Our target is a recombinase family protein from Gammaproteobacteria.

Target sequence: MTQFIYGRTSTTKQNVDQQAKVMMEAYPLAEVRTEKASGKDMERPVLQSLLSEMVEGDSLIVYDLSRLGRNAIGVCTLAEELKQRGITLVIKTLGIDTSTPTGTMVLTTLAAVAQMEREMMLEKQAIGIERAKAEGKFKGKQQSEKTIAACEKAVRLMNENGLGKVDAAKAAGVSRATLYRYLNDVNQKRA

Starting minibinder: DEDDEPVIIEVLVEIENEDYEFEIVLPVPDRKLVKEAIRLISYILRFFLRQQGYDFRAYFSVRRQ

Predicted structure:
């Protein structure tokens, strides 16, 4: 059972030593691995070598999420791999350890953000093609018609039946967050 | 004992006129844990979405299962 601190430098020298020092003081028995980043590339040969060296029961300790990848897709992929391999991921700035219930919440949030990133990339690709063909037709993703109809039902329940927002959302089958956003949008249009 | 209903944090993220929804299930309904969870979700959203240049707004709702 070995703890590994993984660090990644920019091309500037000044800040890596400070983060490494904080990390080594917090985890004095950990082995340190660092690599030098060149530009904005995705090359992480030291991390890849470290991942092939690690076994179940080991811990990977990083300063923050950015050390693991450029975007949520990459970080989520790695975090899920580590969980499946029984390797604990520790993220210093979050005070989180994926072996805990709070760590499970972090993984779920990462997966959601990664899915958002994937969907936004696909949407931009589709929008680019459609703009070349159909001018001005694609104004962005339209709200779900089902969601809009449900929010309208919730508003009717509030106005006609005297329900509070919480009860109206439940009765109409929408989340409270969705209803609050809808109400904010309606109020801003009228202002 | 206090194995009450799980708490569900509903998250709506609005990015450039697109809506994204997801839920976080907290099996232990501790008010401090719910508040910390919302803080962490917000941090992760800002960390990745803002870093990638996306403007977004997040809305949170808490309910019992």
């Amino acid at each position: 059972m070995t703890q590994f601190i993984y660090g990644r430098t920019s091309t500037t020298k000044q800040n890596v030593d400070q983060q490494a020092k904080v990390m080594m003081e917090a985890y004095p028995l950990a082995e340190v691995r660092t690599e030098k980043a060149s530009g904005k590339d995705m090359e992480r040969p030291v991390l890849q070598s470290l991942l092939s060296e690690m076994v179940e029961g080991d811990s990977l300790i990083v300063y923050d999420l950015s050390r693991l990848g450029r975007n949520a897709i990459g970080v989520c992929t790695l975090a899920e791999e580590l969980k499946q391999r029984g390797i604990t991921l520790v993220i210093k700035t979050l005070g989180i350890d994926t072996s805990t219930p709070t760590g499970t919440m972090v993984l779920t949030t990462l997966a959601a953000v990664a899915q958002m990133e994937r969907e936004m990339m696909l949407e931009k690709q589709a929008i680019g093609i459609e703009r070349a063909k159909a001018e001005g037709k694609f104004k962005g993703k339209q709200q779900s018609e089902k969601t809009i109809a449900a929010c309208e039902k919730a508003v009717r329940l509030m106005n006609e039946n005297g329900l509070g927002k919480v009860d109206a959302a439940k009765a109409a089958g929408v989340s409270r967050a969705t209803l609050y956003r809808y109400l904010n949008d309606v109020n801003q249009k009228r202002a | 004992d206090e194995d009450d209903e799980p708490v569900i944090i509903e998250v709506l993220v609005e990015i450039e006129n697109e809506d994204y929804e997801f839920e976080i299930v907290l099996p232990v309904p501790d008010r401090k844990l719910v508040k910390e969870a919302i803080r962490l979700i917000s941090y992760i959203l800002r960390f990745f979405l803002r870093q990638q240049g996306y403007d977004f707004r997040a809305y949170f709702s808490v309910r019992r299962q």

Every structure and binding outcome here is computed, with no experiment behind it.

## Candidate 1

We begin with I to V at position 24 and V to P at position 25, in the binder's second strand. The isoleucine rests on target M105 and T108; its neighbour has no steady partner.

Once these substitutions are made, the binder is predicted to grip more tightly than the starting design. The new valine keeps M105, and the proline grazes T108. These contacts hardly explain the gain, though proline may stiffen the backbone. Both substitutions carry forward in our incumbent.

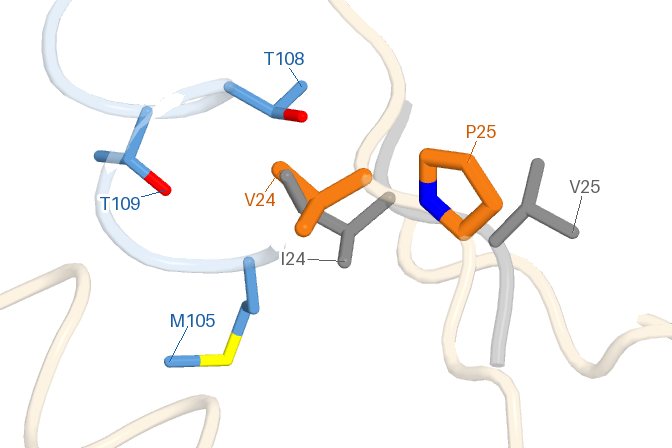
I to V at position 24 and V to P at position 25, old side chains gray and new orange, with target M105, T108 and T109 in blue. Dashes in these pictures mark polar contacts in a single prediction; the text follows the consensus of the predictions, so the two can differ.

## Candidate 2

Next come I to A at position 41 and S to N at position 61. The isoleucine meets target T109; the serine lies against R176 and hydrogen-bonds to A177's backbone.

Predicted affinity is compromised. Alanine only brushes T109, and asparagine only Y180. Lost packing and the lost hydrogen bond may both matter.

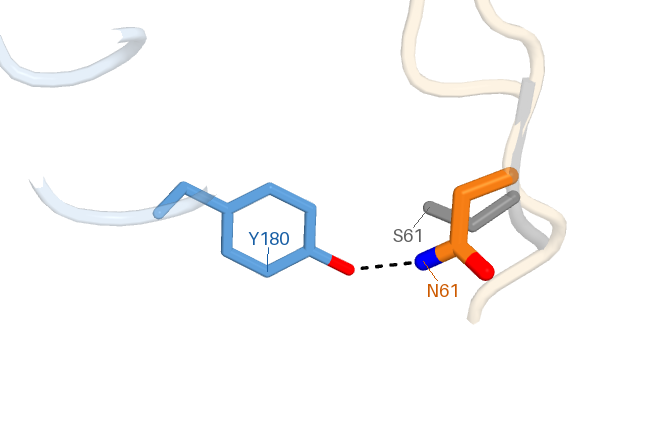
S to N at position 61 near target Y180, with the old binder laid onto the new pose.

## Candidate 3

Now take L to A at position 12, E to F at 21, F to E at 47 and F to L at 48. On the target, the leucine touches A177, T178 and R181, and the glutamate hydrogen-bonds to T178. Binder F47 covers target L65 and S66, while binder F48 spans a patch including A72, V75, L110 and V113.

This variant is predicted to perform better than the incumbent. Position 21 now meets target K139 and Q142, making a backbone-to-backbone hydrogen bond with K139. Position 12 keeps A177, position 48 keeps A72 and V113, and position 47 keeps L65, though near the like-charged D64. Backbone pairing and reduced bulk may help, but we cannot separate them. All four carry forward.

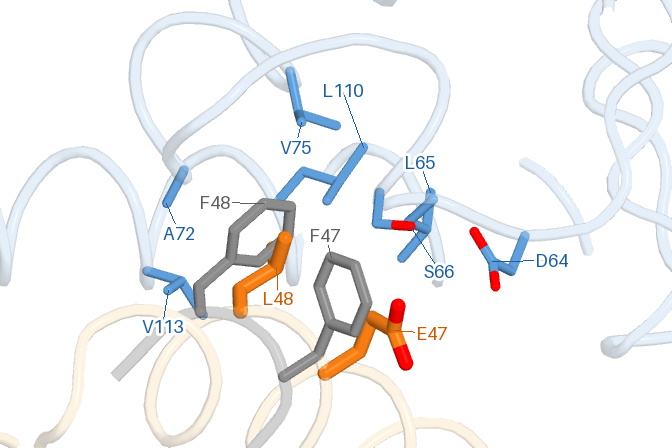
F to L at position 48 and F to E at position 47, with target D64, L65, A72 and V113.

## Candidate 4

Here we have F to T at position 21, F to D at 22, P to Q at 25 and Y to D at 59. The phenylalanines contact target K139, Q142, A112, M116 and F138. The proline skims M105 and K137, and the tyrosine lies along A177, Y180, R181 and N184.

Predicted affinity is sharply reduced. No reliable pose emerges, but putting charged aspartates where aromatic rings packed is a plausible cause.

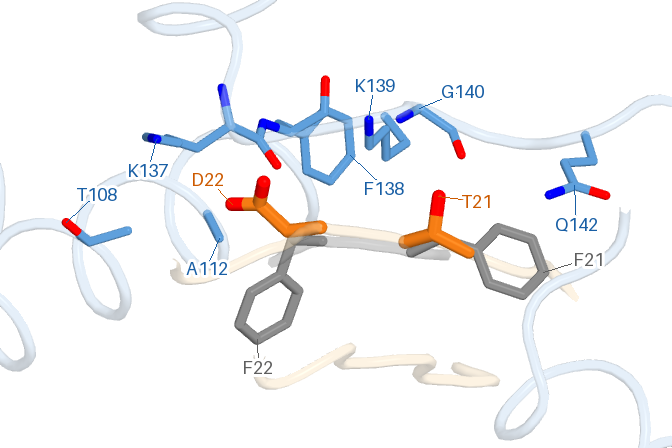
F to D at position 22 and F to T at position 21, laid onto the earlier pose beside target A112, F138 and K139.

## Candidate 5

Consider A to L at position 12 and F to L at position 22. The alanine touches target A177; the ring touches A112, M116 and F138.

The prediction is a probable impairment. The pose shifts, position 12 trades A177 for a glancing contact with R181, and position 22 loses F138. Leucine may be too large for the first site and too small for the second.

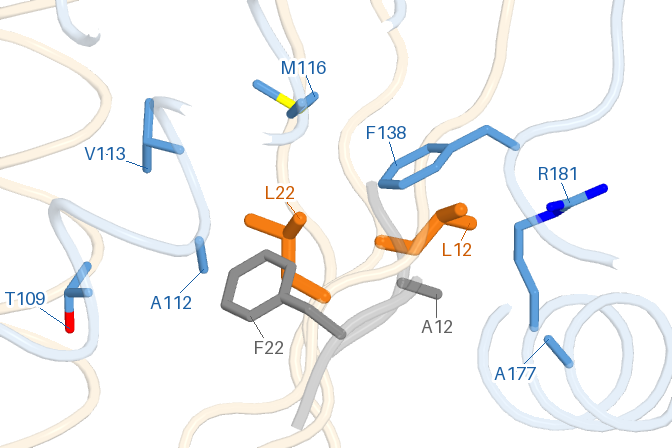
F to L at position 22 and A to L at position 12, with target M116, F138, A177 and R181.

## Candidate 6

This one combines I to M at position 15, F to L at 21, I to K at 44 and L to R at 48. Position 15 touches target M120, and position 21 touches K139 and Q142. The helical pair, 44 and 48, covers L65, V106, T109, A72 and V113.

So changed, the binder is expected to grip far more loosely than the incumbent. It docks differently, with lysine against target L110 and V113, arginine salt-bridged to E117, and position 21 parted from K139. The salt bridge probably cannot repay placing charge on a hydrophobic surface.

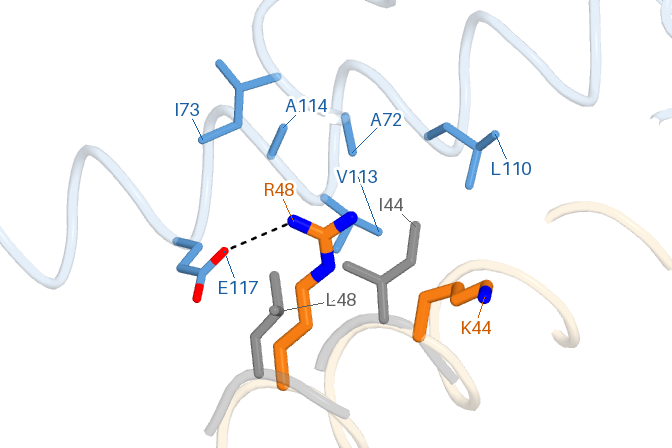
L to R at position 48 and I to K at position 44 near target L110, V113 and E117, with the old binder laid onto the new pose.

## Candidate 7

We turn to V to F at position 11, D to S at 19, V to M at 24 and Q to H at 51. The aspartate salt-bridges target R181, and position 24 sits on M105 and T108. Position 11 grazes A177, and position 51 grazes S66, G69 and R70.

Computed affinity is severely compromised. Methionine adds T109, phenylalanine brushes A112 and histidine brushes R70, but serine has no lasting partner. The missing salt bridge and added bulk are plausible causes.

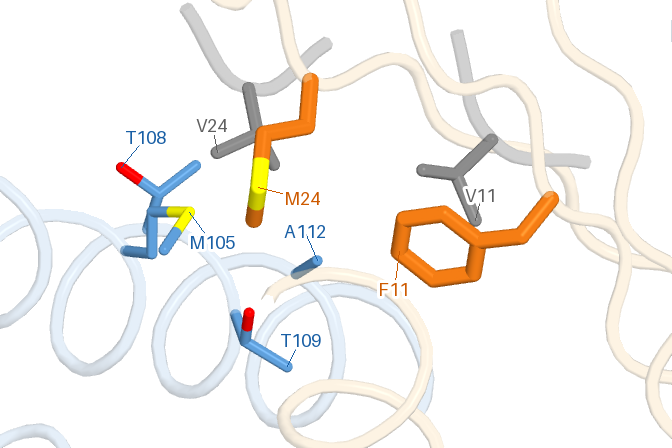
V to M at position 24 and V to F at position 11, with target M105, T108, T109 and A112.

## Candidate 8

Next are L to F at position 48 and Q to R at position 52. The leucine contacts target A72 and V113; the glutamine touches N71 and hydrogen-bonds to R70's backbone.

The variant is modelled as performing worse than the incumbent. The ring reaches further, to L65, V75 and L110 among others, but leaves V113. Arginine forfeits the hydrogen bond. Either change could be responsible.

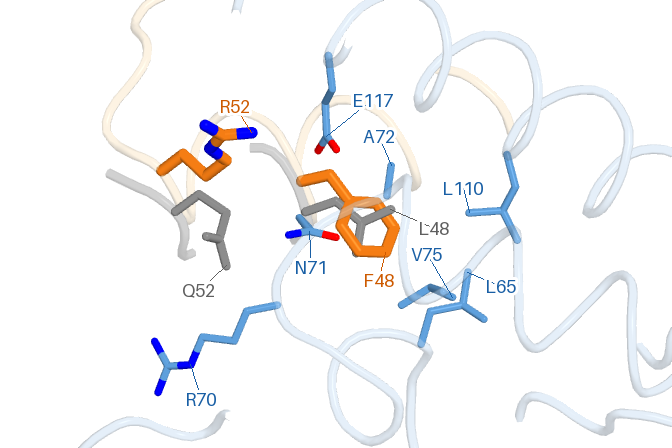
L to F at position 48 and Q to R at position 52, with target R70, N71, A72 and L110.

## Candidate 9

Now take E to R at position 23, I to A at 41, I to N at 44 and Y to R at 59. The glutamate salt-bridges target K139. Position 41 skims T109, position 44 covers L65, V106 and T109, and the tyrosine lies along the helix bearing R181.

Expected affinity is greatly reduced, and no dependable pose results. The arginines may repel K139 and R181, while the helical substitutions remove hydrophobic surface.

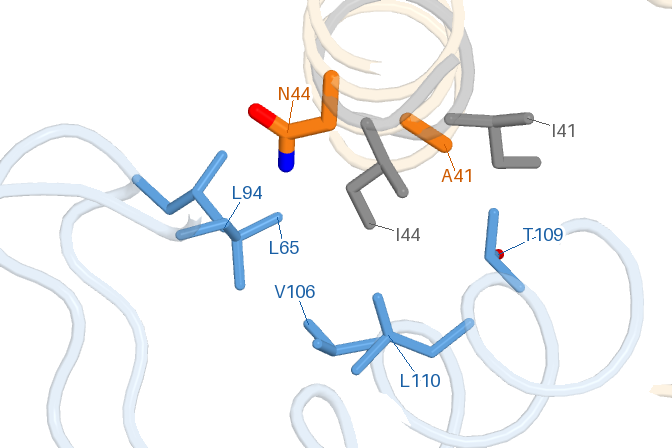
I to N at position 44 and I to A at position 41, laid onto the earlier pose beside target L65, V106 and T109.

## Candidate 10

Here L to F at position 48 accompanies S to R at position 61. The leucine meets target A72 and V113, and the serine meets R176 and A177.

A large impairment is predicted. The pose shifts, the ring spreads toward V75 and L110, and arginine finds no steady contact. As with asparagine, the serine's niche may not accommodate a larger residue.

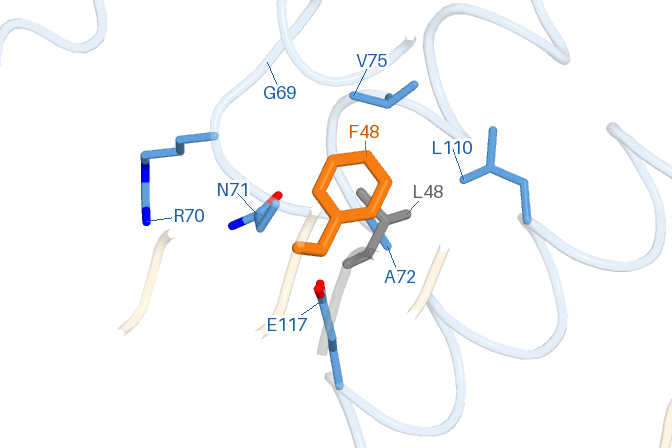
L to F at position 48, with target R70, A72, V75 and L110.

## Candidate 11

This time L to F at position 48 comes with F to Y at position 56. The leucine rests on target A72 and V113; position 56, in a loop, has no steady target contact.

With both made, the predicted grip is looser than the incumbent's. Tyrosine stays unengaged, the new phenylalanine again spreads but leaves V113, and binder Y43 loses its hydrogen bond to target T93. This suggests, without proving it, that leucine fits position 48 better despite touching less.

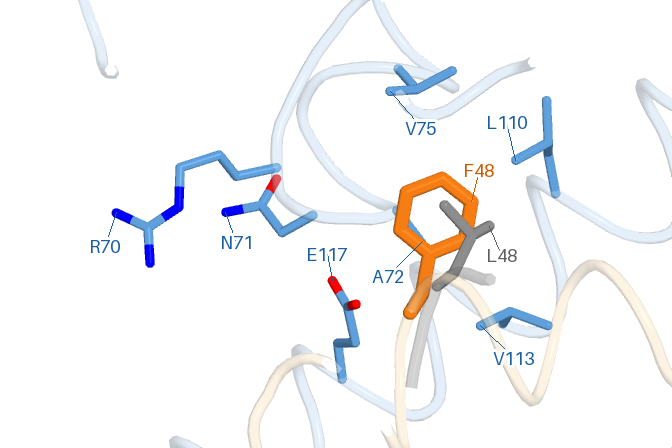
L to F at position 48, with target A72, V75, L110 and V113.

## Candidate 12

Consider F to Y at position 22 and R to A at position 63. The ring nestles among target A112, M116 and F138; the arginine only grazes R176.

Modelled affinity is badly compromised, with no trustworthy pose. Perhaps that nonpolar site cannot satisfy a hydroxyl, although the lost arginine may contribute.

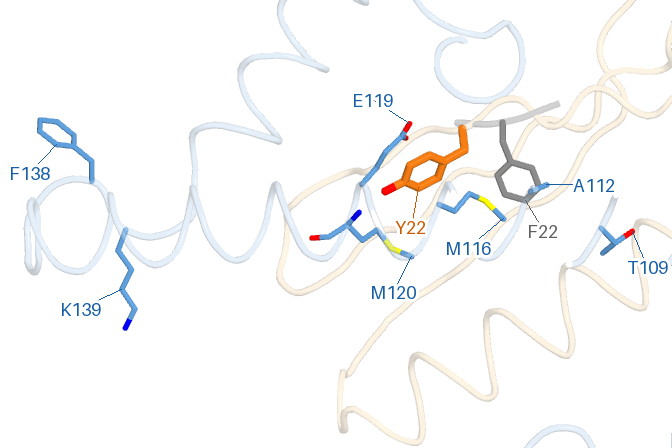
F to Y at position 22, with target A112, M116 and F138.

## Candidate 13

In the third strand, we have F to M at position 60 and R to Y at position 63. The phenylalanine brushes target A177 and Y180, and the arginine brushes R176.

This variant is predicted to perform worse than the incumbent. Tyrosine gains K165 and Y180, but methionine disengages and binder E18 loses its salt bridge to target K141. The local gain may come at the expense of fit elsewhere.

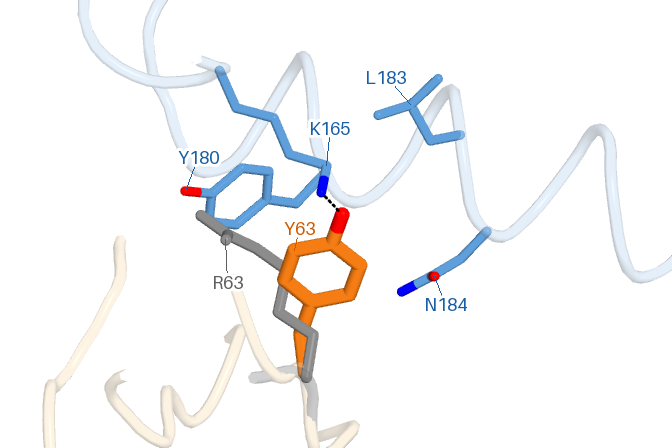
R to Y at position 63 near target K165 and Y180, with the old binder laid onto the new pose.

## Candidate 14

Next come E to K at position 14, A to V at 37, Q to G at 52 and R to L at 63. The glutamate salt-bridges target R181 near D185, the alanine touches M105, the glutamine hydrogen-bonds to R70's backbone, and the arginine skims R176.

Predicted affinity is much reduced. Valine keeps M105, but the others lose their contacts. Lysine is probably repelled by R181, and glycine has no side chain to reach R70.

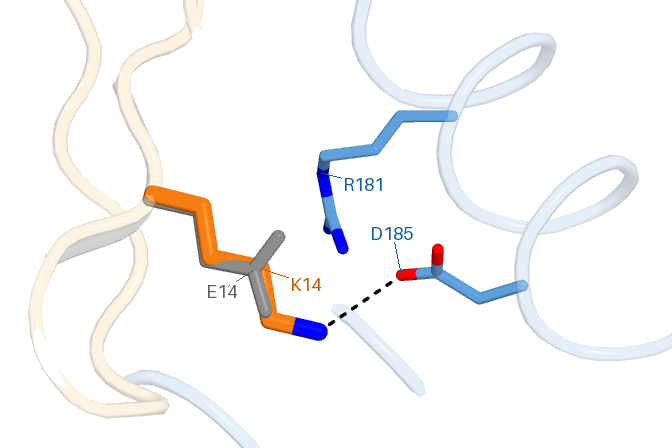
E to K at position 14, with target R181 and D185.

## Candidate 15

Take A to Y at position 12, P to D at 25, P to L at 27 and V to Y at 62. The alanine touches target A177, position 25 grazes M105 and K137, and position 27 covers P101, T102 and M105. The valine's backbone hydrogen-bonds to R176.

The prediction is a severe impairment, without a credible pose. Crowding at A177 and losing the prolines' rigidity are possible reasons.

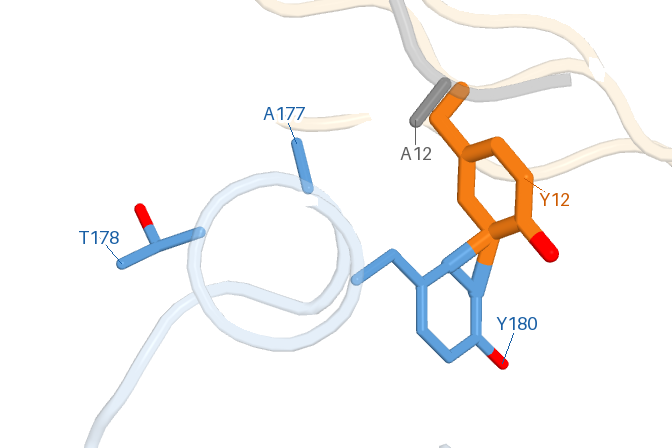
A to Y at position 12, with target A177, T178 and Y180.

## What the target wants

The best design is candidate 3, which includes candidate 1's substitutions and is predicted to bind far better than the start.

Its sequence: DEDDEPVIIEVAVEIENEDYFFEVPLPVPDRKLVKEAIRLISYILRELLRQQGYDFRAYFSVRRQ

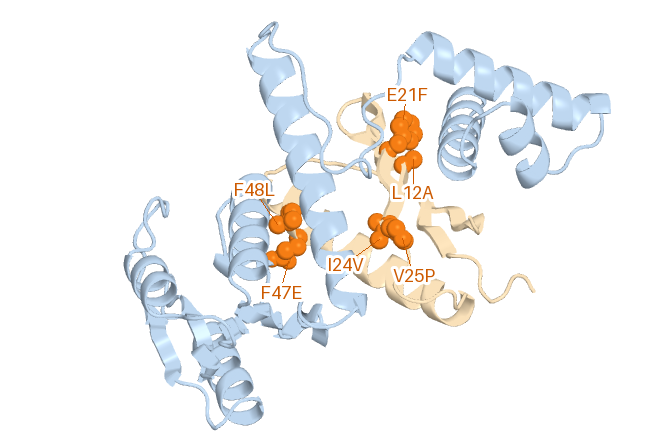
The final complex, target pale blue and binder pale orange, with side chains that differ from the start as orange spheres.

Because substitutions always come in groups here, individual preferences are inferences. The predictions favor a hydrophobic core: binder I44 and L48 against target L65, A72, V106 and V113, binder F22 against target M116 and F138, and binder V24 and P27 around target M105.

Around that core, they favor phenylalanine at position 21 with its backbone paired to target K139, and acidic residues at 14, 19 and 23 facing R181 and K139. They also favor glutamine at 52 for R70's backbone, tyrosine at 59 along the R181 helix, and small residues beside A177: alanine at 12 and serine at 61.

They disfavor charged or polar groups in the core, positive charges facing the target's basic residues, and extra bulk at positions 12, 48 and 61. A side chain that touches more of the target does not necessarily improve predicted binding.